# Designing a minibinder against a DUF3793 protein

An arginine on one of the target's strands stands out at this site, meeting both acidic and greasy side chains of the starting binder. The target is a DUF3793 domain-containing protein from Eubacterium sp., and the binder has 88 residues. All structures and effects here are model predictions, untested by experiment.

Target sequence: MSEEHVIEYCSPTLAGLKTGNLFSAKYDQSRDIMNRIENLDSMLAKKGVRVIPVKTSKNRVLVYVYRPDFLERDLKVPEALAILRDKGYVCGEDSDYLDQLIRHLQCDKTFPHEIGLFLGYPPSDVRGFMNSPCDGVKCCGYWKVYSDMDSALRTFDRYRRCTEVYREAYKKGRSIVQLAVKTGKKRKRGN

Starting binder: MIFISDEEFKRFEDLIKKSDNKENLLDKFENFPTKKINSEELFEQISKSSSSGKKIASLLKELEEEFGDDYEQVLRFILQMLILLFFF

Predicted structure:
């Protein structure tokens, strides 16, 4: 797992444009990869970004990079909650939806289609995929689009351009921490 | 900006599911952006990576010719599919 891979696959989340990204990381020793994940999480936490392992298979770990404040906002949307309830999540004010997702990822043998809610995908497109994965798809990019194609295409273009900008900035010597936009703890001025 | 059709995506999905070495395919797609290799080099590596590799490389070449600068987004979408097929 390298900073270059994180830049290539997680830049929209680092830039504060997207709720989360997933990527896989190959490893030789579990302790080494877990230490790298913890170090990256530590460095990005002050920017409002968390980095956690969510599933291991063979010599690879699935890594979730996300903004907790964005996730909290996204999972309060009524249609997102309806999807979570339909998938058996316990929903309420004190619910930890991410812990429930992680249990599903680790314990279930089938793909949890609701994971798109944790990546910032529109709930209507997540529901479309759950109901008819091969029917009604209007286009494919970062996700399969079932509803608002114009909005999705603009978002795909923003993510692509963001990644291009971040790749070039990293080549020029900017660190991943420097590229990560600080969000999530917006202070009330005051004062 | 343009993306692969659902039919093209299904062709890749079917070929990847039949592949005898999904892990090697995942390695090639995952490391392509950071290794600074050109598309021709990637397609040759993919062609040799599994039993379905020649057909996959052929489809990738078709997509590069069709989508030009946007084909790297197609590669990212295929990588997402590979990750899911590897873990689930």
């Amino acid at each position: 797992m390298s900073e270059e891979h994180v830049i290539e696959y997680c830049s929209p989340t680092l830039a504060g444009l997207k709720t989360g990204n997933l990527f896989s990381a190959k490893y030789d020793q579990s302790r080494d990869i877990m230490n790298r994940i913890e170090n990256l999480d530590s460095m990005l936490a002050k920017k409002g970004v968390r980095v956690i392992p969510v599933k291991t298979s063979k010599n690879r770990v699935l890594v979730y990079v996300y903004r907790p404040d964005f996730l909290e906002r996204d999972l309060k949307v009524p249609e997102a909650l309806a999807i979570l309830r339909d998938k058996g999540y316990v929903c309420g004010e004190d619910s930890d939806y991410l812990d429930q997702l992680i249990r599903h990822l680790q314990c279930d043998k089938t793909f949890p289609h609701e994971i798109g809610l944790f990546l910032g995908y529109p709930p209507s497109d997540v529901r479309g995929f759950m109901n008819s994965p091969c029917d009604g798809v209007k286009c494919c990019g970062y996700w399969k689009v079932y509803s608002d194609m114009d909005s999705a295409l603009r978002t795909f273009d923003r993510y692509r351009r963001c990644t291009e900008v971040y790749r070039e900035a990293y080549k020029k010597g900017r660190s991943i921490v420097q590229l990560a936009v600080k969000t999530g703890k917006k202070r009330k001025r005051g004062n | 900006m343009i993306f692969i059709s659902d039919e093209e995506f299904k062709r890749f999905e079917d070929l990847i599911k039949k592949s005898d070495n999904k892990e090697n395919l995942l390695d090639k797609f995952e490391n392509f952006p950071t290794k600074k290799i050109n598309s021709e080099e990637l397609f040759e590596q993919i062609s040799k990576s599994s039993s379905s590799g020649k057909k996959i490389a052929s489809l990738l070449k078709e997509l590069e010719e069709e989508f030009g600068d946007d084909y790297e987004q197609v590669l990212r979408f295929i990588l997402q599919m590979l990750i899911l097929l590897f873990f689930f």

Each variant is built on and compared with the template, the best design so far. Swaps are always in the binder, and target residues are marked as such.

## The first and last helices

Phe9 packs against target Lys144, and Leu79 against target Tyr9. Does swapping Phe9 to Ile and Leu79 to Phe damage the interface?

No, predicted binding holds, and the template stays. Ile9 only grazes the target, while Phe79 keeps the Tyr9 contact. Both positions seem to tolerate another hydrophobic side chain.

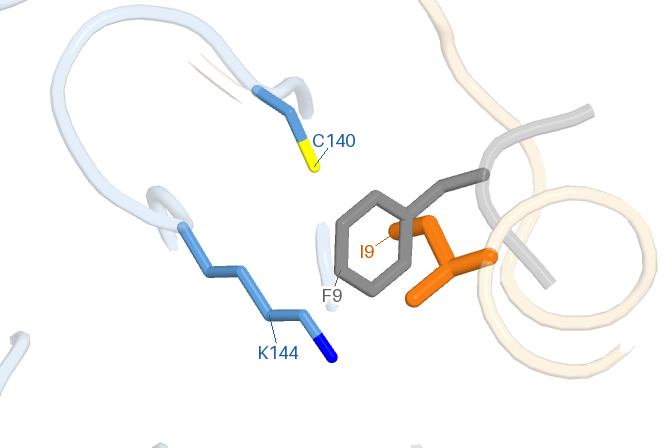
Phe9 to Ile near target Cys140 and Lys144, with the old side chain gray, the new orange and target residues blue. Each close-up shows one of several predicted models, with close polar atoms joined by dashes; the text counts only contacts that most of the models share.

Asp6 forms a salt bridge with target Lys144, and Phe87 lies across the target's Ser24 and Lys55 to Leu62 region. Does binding go down with Asp6 to Pro and Phe87 to Leu?

No, it is predicted to stay level, so the template is unchanged. The binder shifts: Leu87 reaches only target Arg60, while Pro6 and Phe9 settle on target Phe129, perhaps compensating.

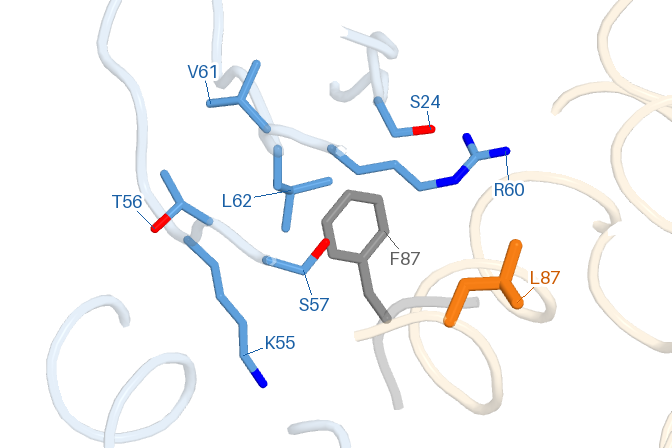
Phe87 to Leu beside target Ser24, Lys55, Arg60 and Leu62.

Asn31 hydrogen-bonds to target His5, and Gln80 to target Tyr121. Do Asn31 to His and Gln80 to Thr strengthen or weaken binding?

They are predicted to weaken it greatly, leaving no reliable binding arrangement. Threonine may be too short to replace glutamine's bond, but either swap could be responsible.

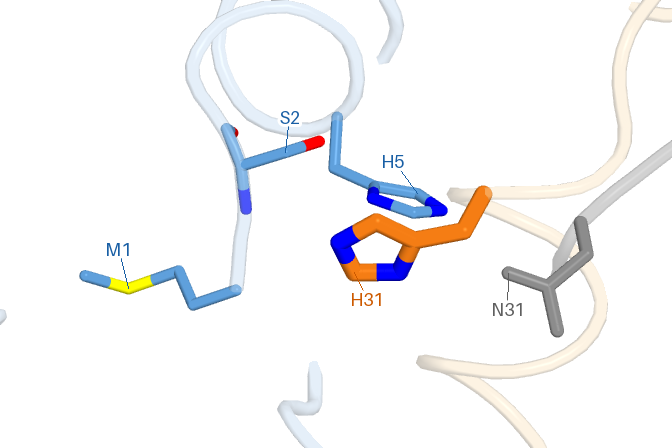
Asn31 to His, overlaid on the template's pose, near target Ser2 and His5.

Leu79 rests on target Tyr9, and Phe88 on target Lys55, Leu105, Phe111 and Pro112. Do Leu79 to Tyr and Phe88 to Ser harm the interface?

No, predicted binding benefits, and this variant becomes the template. Tyr79 keeps the packing and adds a hydrogen bond to the backbone of target Ser24, while Ser88 merely brushes the surface. Since phenylalanine at 79 brought no gain, the hydroxyl is a plausible cause, though Ser88 may contribute.

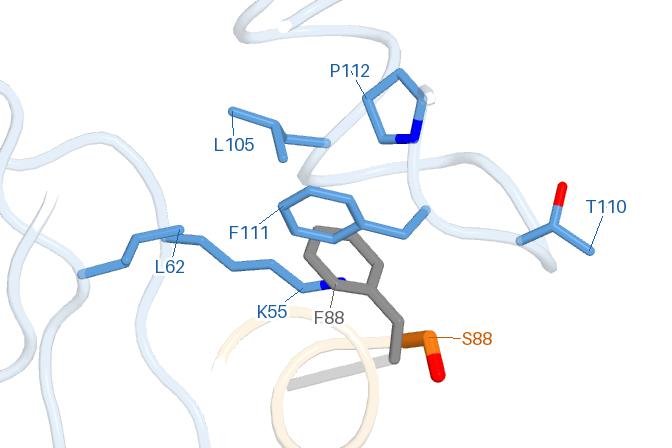
Phe88 to Ser beside target Lys55, Leu105, Phe111 and Pro112.

## Around target Cys140 and Tyr9

Ile4 touches target Cys140. Glu30 hydrogen-bonds to target Tyr9 and Ser24 and pairs with target Arg60. Does binding fall with Ile4 to Trp and Glu30 to Gln?

Yes, it falls in the prediction. Trp4 still touches Cys140, and Gln30 keeps the hydrogen bonds but cannot form the salt bridge. The missing charge is a likely reason, although tryptophan's bulk could also matter.

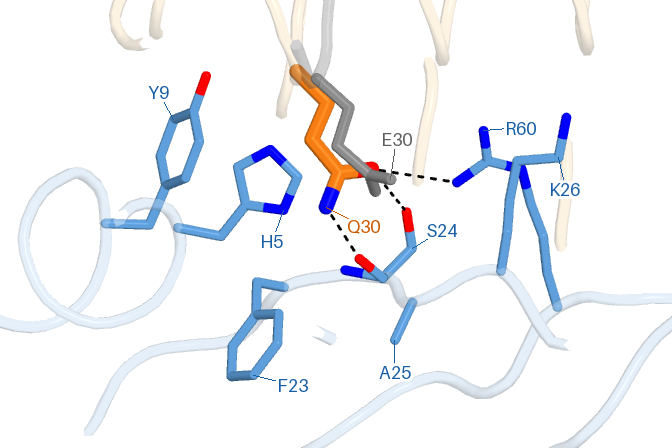
Glu30 to Gln among target His5, Tyr9, Ser24 and Arg60.

Ile4 and Phe77 both contact target Cys140, and Phe77 also meets target Gly141. Is binding stronger or weaker with Ile4 to Tyr and Phe77 to Tyr?

Neither; predicted binding is about the same, and the template stands. Tyr4 makes only glancing contact, while Tyr77 hydrogen-bonds to target Lys144. The new bond may simply offset lost packing.

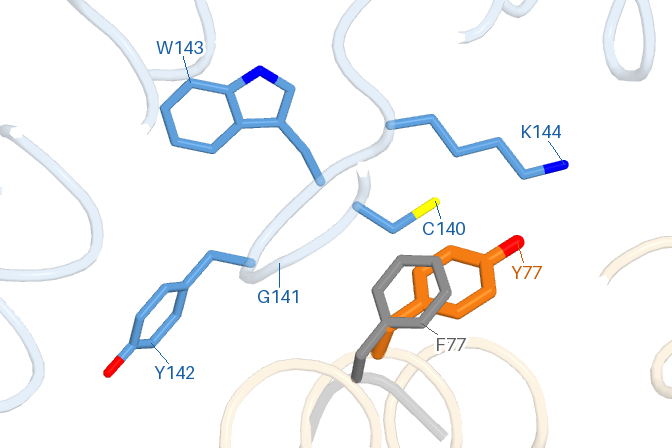
Phe77 to Tyr beside target Cys140, Gly141 and Lys144.

Pro33 sits against target Glu8, and Leu84 against target Phe111. Do Pro33 to Lys and Leu84 to Lys damage the interface?

Yes, predicted binding suffers. Lys33 bonds to the backbone of Glu8, but binder Arg76 loses its bonds to that residue, and Glu30 loses its bond to target Tyr9. Lys84 still meets Phe111, where a charge may be costly to bury.

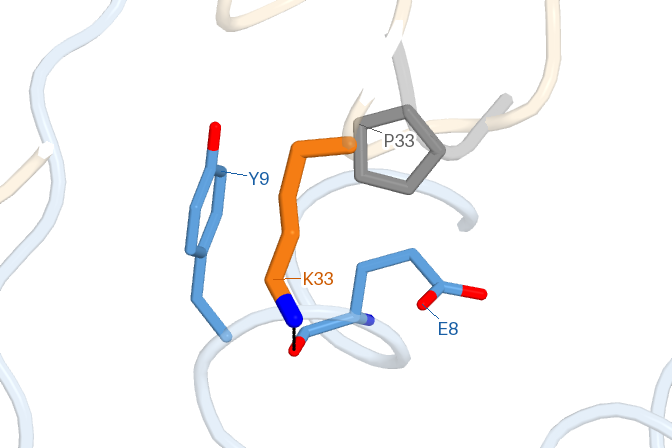
Pro33 to Lys beside target Glu8 and Tyr9.

Phe9 has no steady contact in this template, and Pro33 leans on target Glu8. Does binding drop with Phe9 to Leu and Pro33 to Ala?

Yes, a drop is predicted. Leu9 hardly reaches the target, Ala33 moves onto target Tyr9, and Glu30 again loses its bond there. Proline may shape this stretch so that its neighbors line up.

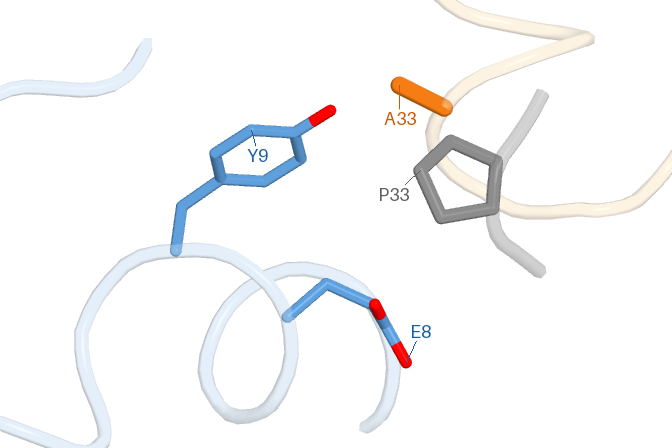
Pro33 to Ala beside target Glu8 and Tyr9.

## The second and fifth helices

Thr34 touches target Glu4 and hydrogen-bonds to target His5, while Gln80 now bonds to the backbone of target Leu22. Do Thr34 to Arg and Gln80 to Met strengthen or weaken binding?

They weaken predicted binding sharply, and no convincing complex forms. Methionine lacks glutamine's hydrogen-bonding amide, and arginine may be too large for threonine's place.

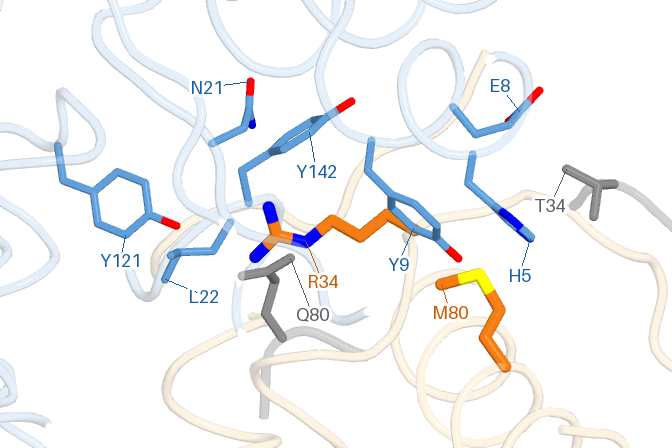
Thr34 to Arg and Gln80 to Met, overlaid on the template's pose, with target His5, Glu8, Leu22 and Tyr121.

Pro33 contacts target Glu8, and Phe87 spreads over target Ser24 and the strands bearing Lys55 and Leu62. Do Pro33 to His and Phe87 to Asp hurt the interface?

Yes, predicted binding suffers badly, with no dependable placement. Aspartate probably cannot fill a spot suited to a hydrophobic side chain, and losing the proline may add to the cost.

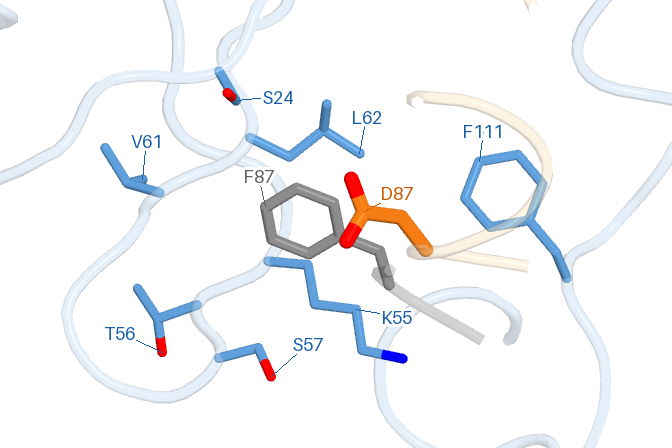
Phe87 to Asp, overlaid on the template's pose, near target Lys55, Val61 and Leu62.

Glu23 skims target Lys26 and Arg60, and Thr34 engages target Glu4 and His5. Does binding go down with Glu23 to Tyr and Thr34 to Lys?

Yes, it is predicted to go far down. Tyr23 finds a hydrogen bond to target Lys58, but Lys34 loses threonine's packing and bond. As with arginine, a long basic side chain may fit poorly at 34.

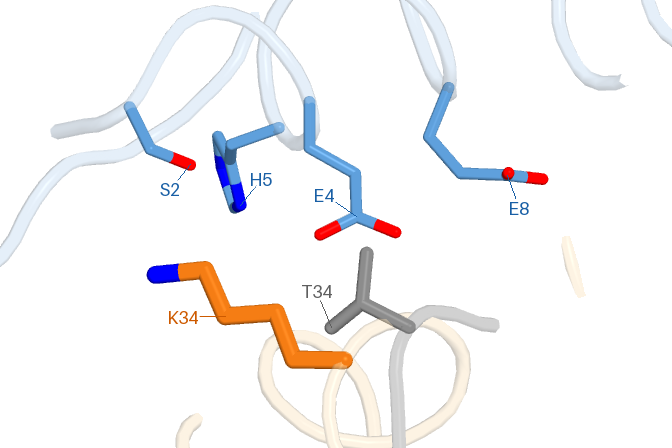
Thr34 to Lys near target Glu4, His5 and Glu8.

Glu30 links target Tyr9, Ser24 and Arg60, and Phe77 covers target Cys140 and Gly141. Are Glu30 to Met and Phe77 to Leu expected to strengthen or weaken binding?

To weaken it severely; the binder's position becomes uncertain. Methionine can replace neither glutamate's charge nor its side-chain hydrogen bonding, and leucine may cover less than the ring did.

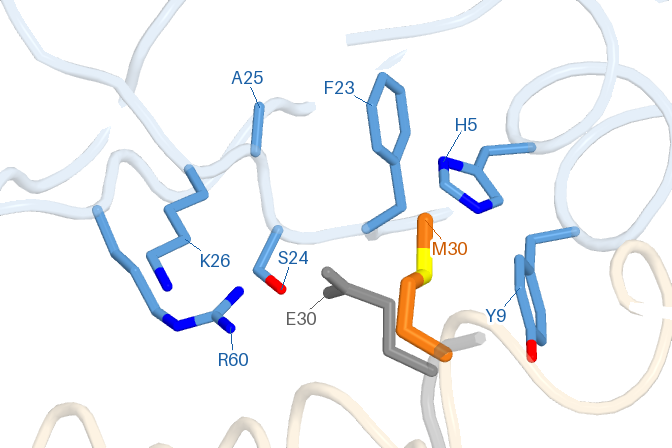
Glu30 to Met among target Tyr9, Ser24 and Arg60.

## The target's Cys134 loop and its arginines

Asp6 now rests on target Cys134, and Phe86 on target Ser57 and Arg60. Do Asp6 to Asn and Phe86 to Tyr damage the interface?

No, predicted binding benefits greatly, and this variant is the new template. Asn6 hydrogen-bonds to the backbone of Cys134 and packs on target Val137, while Tyr86 stays on Arg60. Binder Ile4 also gains a backbone-to-backbone bond with target Cys140. Unlike aspartate, asparagine can donate a side-chain hydrogen bond, which may secure the N-terminus, but the two swaps are not tested apart.

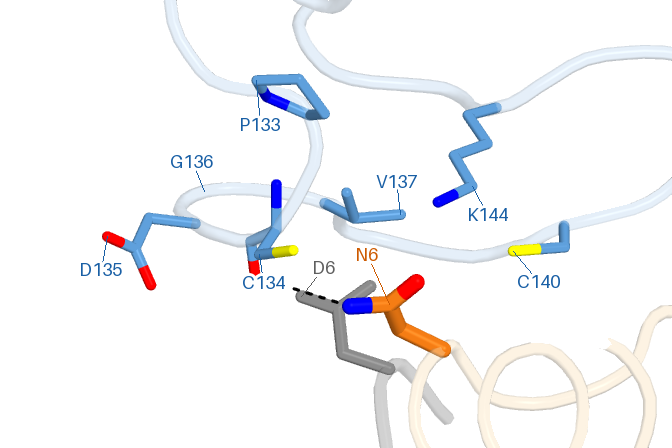
Asp6 to Asn beside target Cys134, Val137 and Cys140.

Asp27 pairs with target Lys26 and Arg60. Arg76 binds target Glu8 and touches target Tyr9, but lies near the like-charged target Arg167. Does binding decline with Asp27 to Glu and Arg76 to Ala?

Yes, it is predicted to decline. Glu27 keeps only the Lys26 bridge, and Ala76 has no lasting contact. The lost bonds apparently outweigh any relief from repulsion.

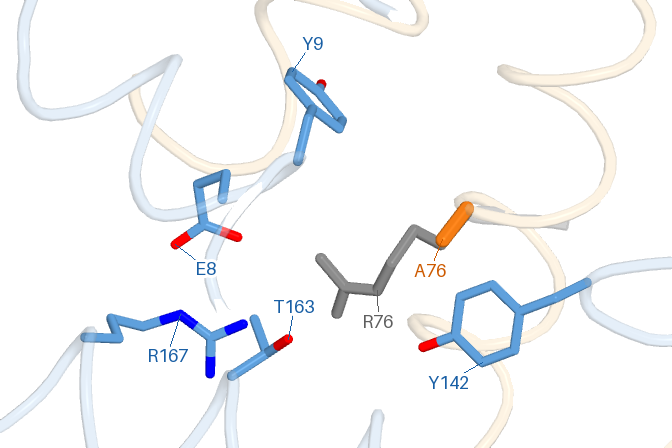
Arg76 to Ala near target Glu8, Tyr9 and Arg167.

Glu23 now forms a salt bridge with target Arg60, and Leu26 packs against it. Do Glu23 to Ile and Leu26 to Arg strengthen or weaken binding?

Predicted binding is far weaker, with no trustworthy docking. Removing a negative charge and adding a positive one beside Arg60 probably replaces attraction with repulsion.

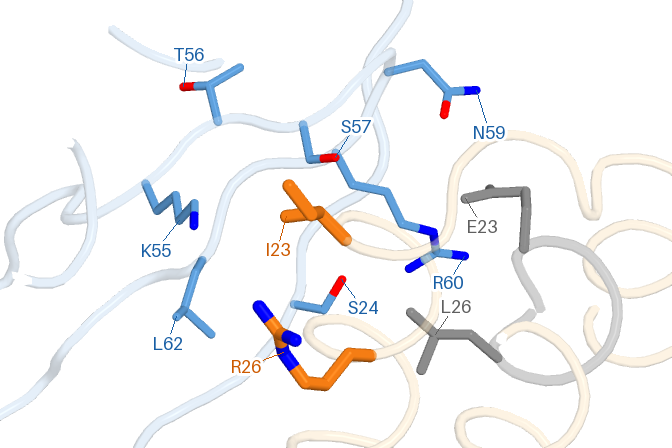
Glu23 to Ile and Leu26 to Arg, overlaid on the template's pose, near target Ser57, Asn59 and Arg60.

Glu30 still bonds to target Tyr9, Ser24 and Arg60, and Phe87 packs on target Lys55, Arg60, Val61 and Leu62. Do Glu30 to Met and Phe87 to Glu harm the interface?

Yes, predicted binding suffers heavily, and no credible complex remains. Each swap seems to invert what its site needs, putting a greasy side chain among polar partners and a charge against a partly hydrophobic surface.

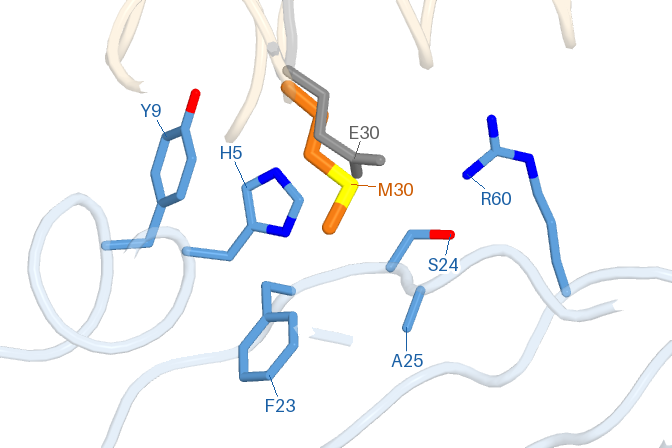
Glu30 to Met among target His5, Tyr9, Ser24 and Arg60.

## The whole interface

The best design carries Asp6 to Asn, Leu79 to Tyr, Phe86 to Tyr and Phe88 to Ser. Its interface is modelled with confidence, and its predicted binding far exceeds that of the start.

Final binder: MIFISNEEFKRFEDLIKKSDNKENLLDKFENFPTKKINSEELFEQISKSSSSGKKIASLLKELEEEFGDDYEQVLRFIYQMLILLYFS

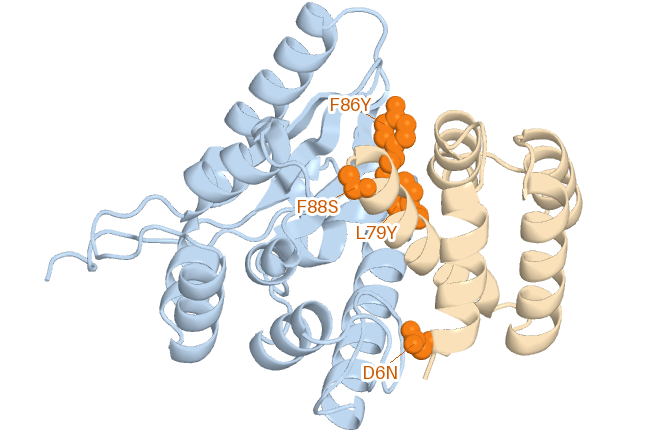
The final complex, with the target pale blue, the binder pale orange and side chains that differ from the start as orange spheres.

What does this target want from a binder?

With the caution that every swap is tested in a pair, the predictions favor surrounding target Arg60 with acids at binder positions 23, 27 and 30, and with packing from Leu26 and an aromatic ring at 86. Position 87 suits a hydrophobic side chain, with phenylalanine covering more than leucine, while 88 can be small.

Along the target's first helix, they favor Pro33, the compact, polar Thr34 and the basic Arg76. Tyr79 offers both a ring for target Tyr9 and a hydroxyl for the backbone of target Ser24. Near the target's Cys134 to Tyr142 stretch, they favor an amide at 6, backbone pairing at 4 and an aromatic at 77.

They argue against acids at 87, long basic side chains at 34, added positive charge near target Arg60, and replacing Glu30 or Pro33. Gln80 also seems worth keeping, even though it shows no steady target contact in the final model.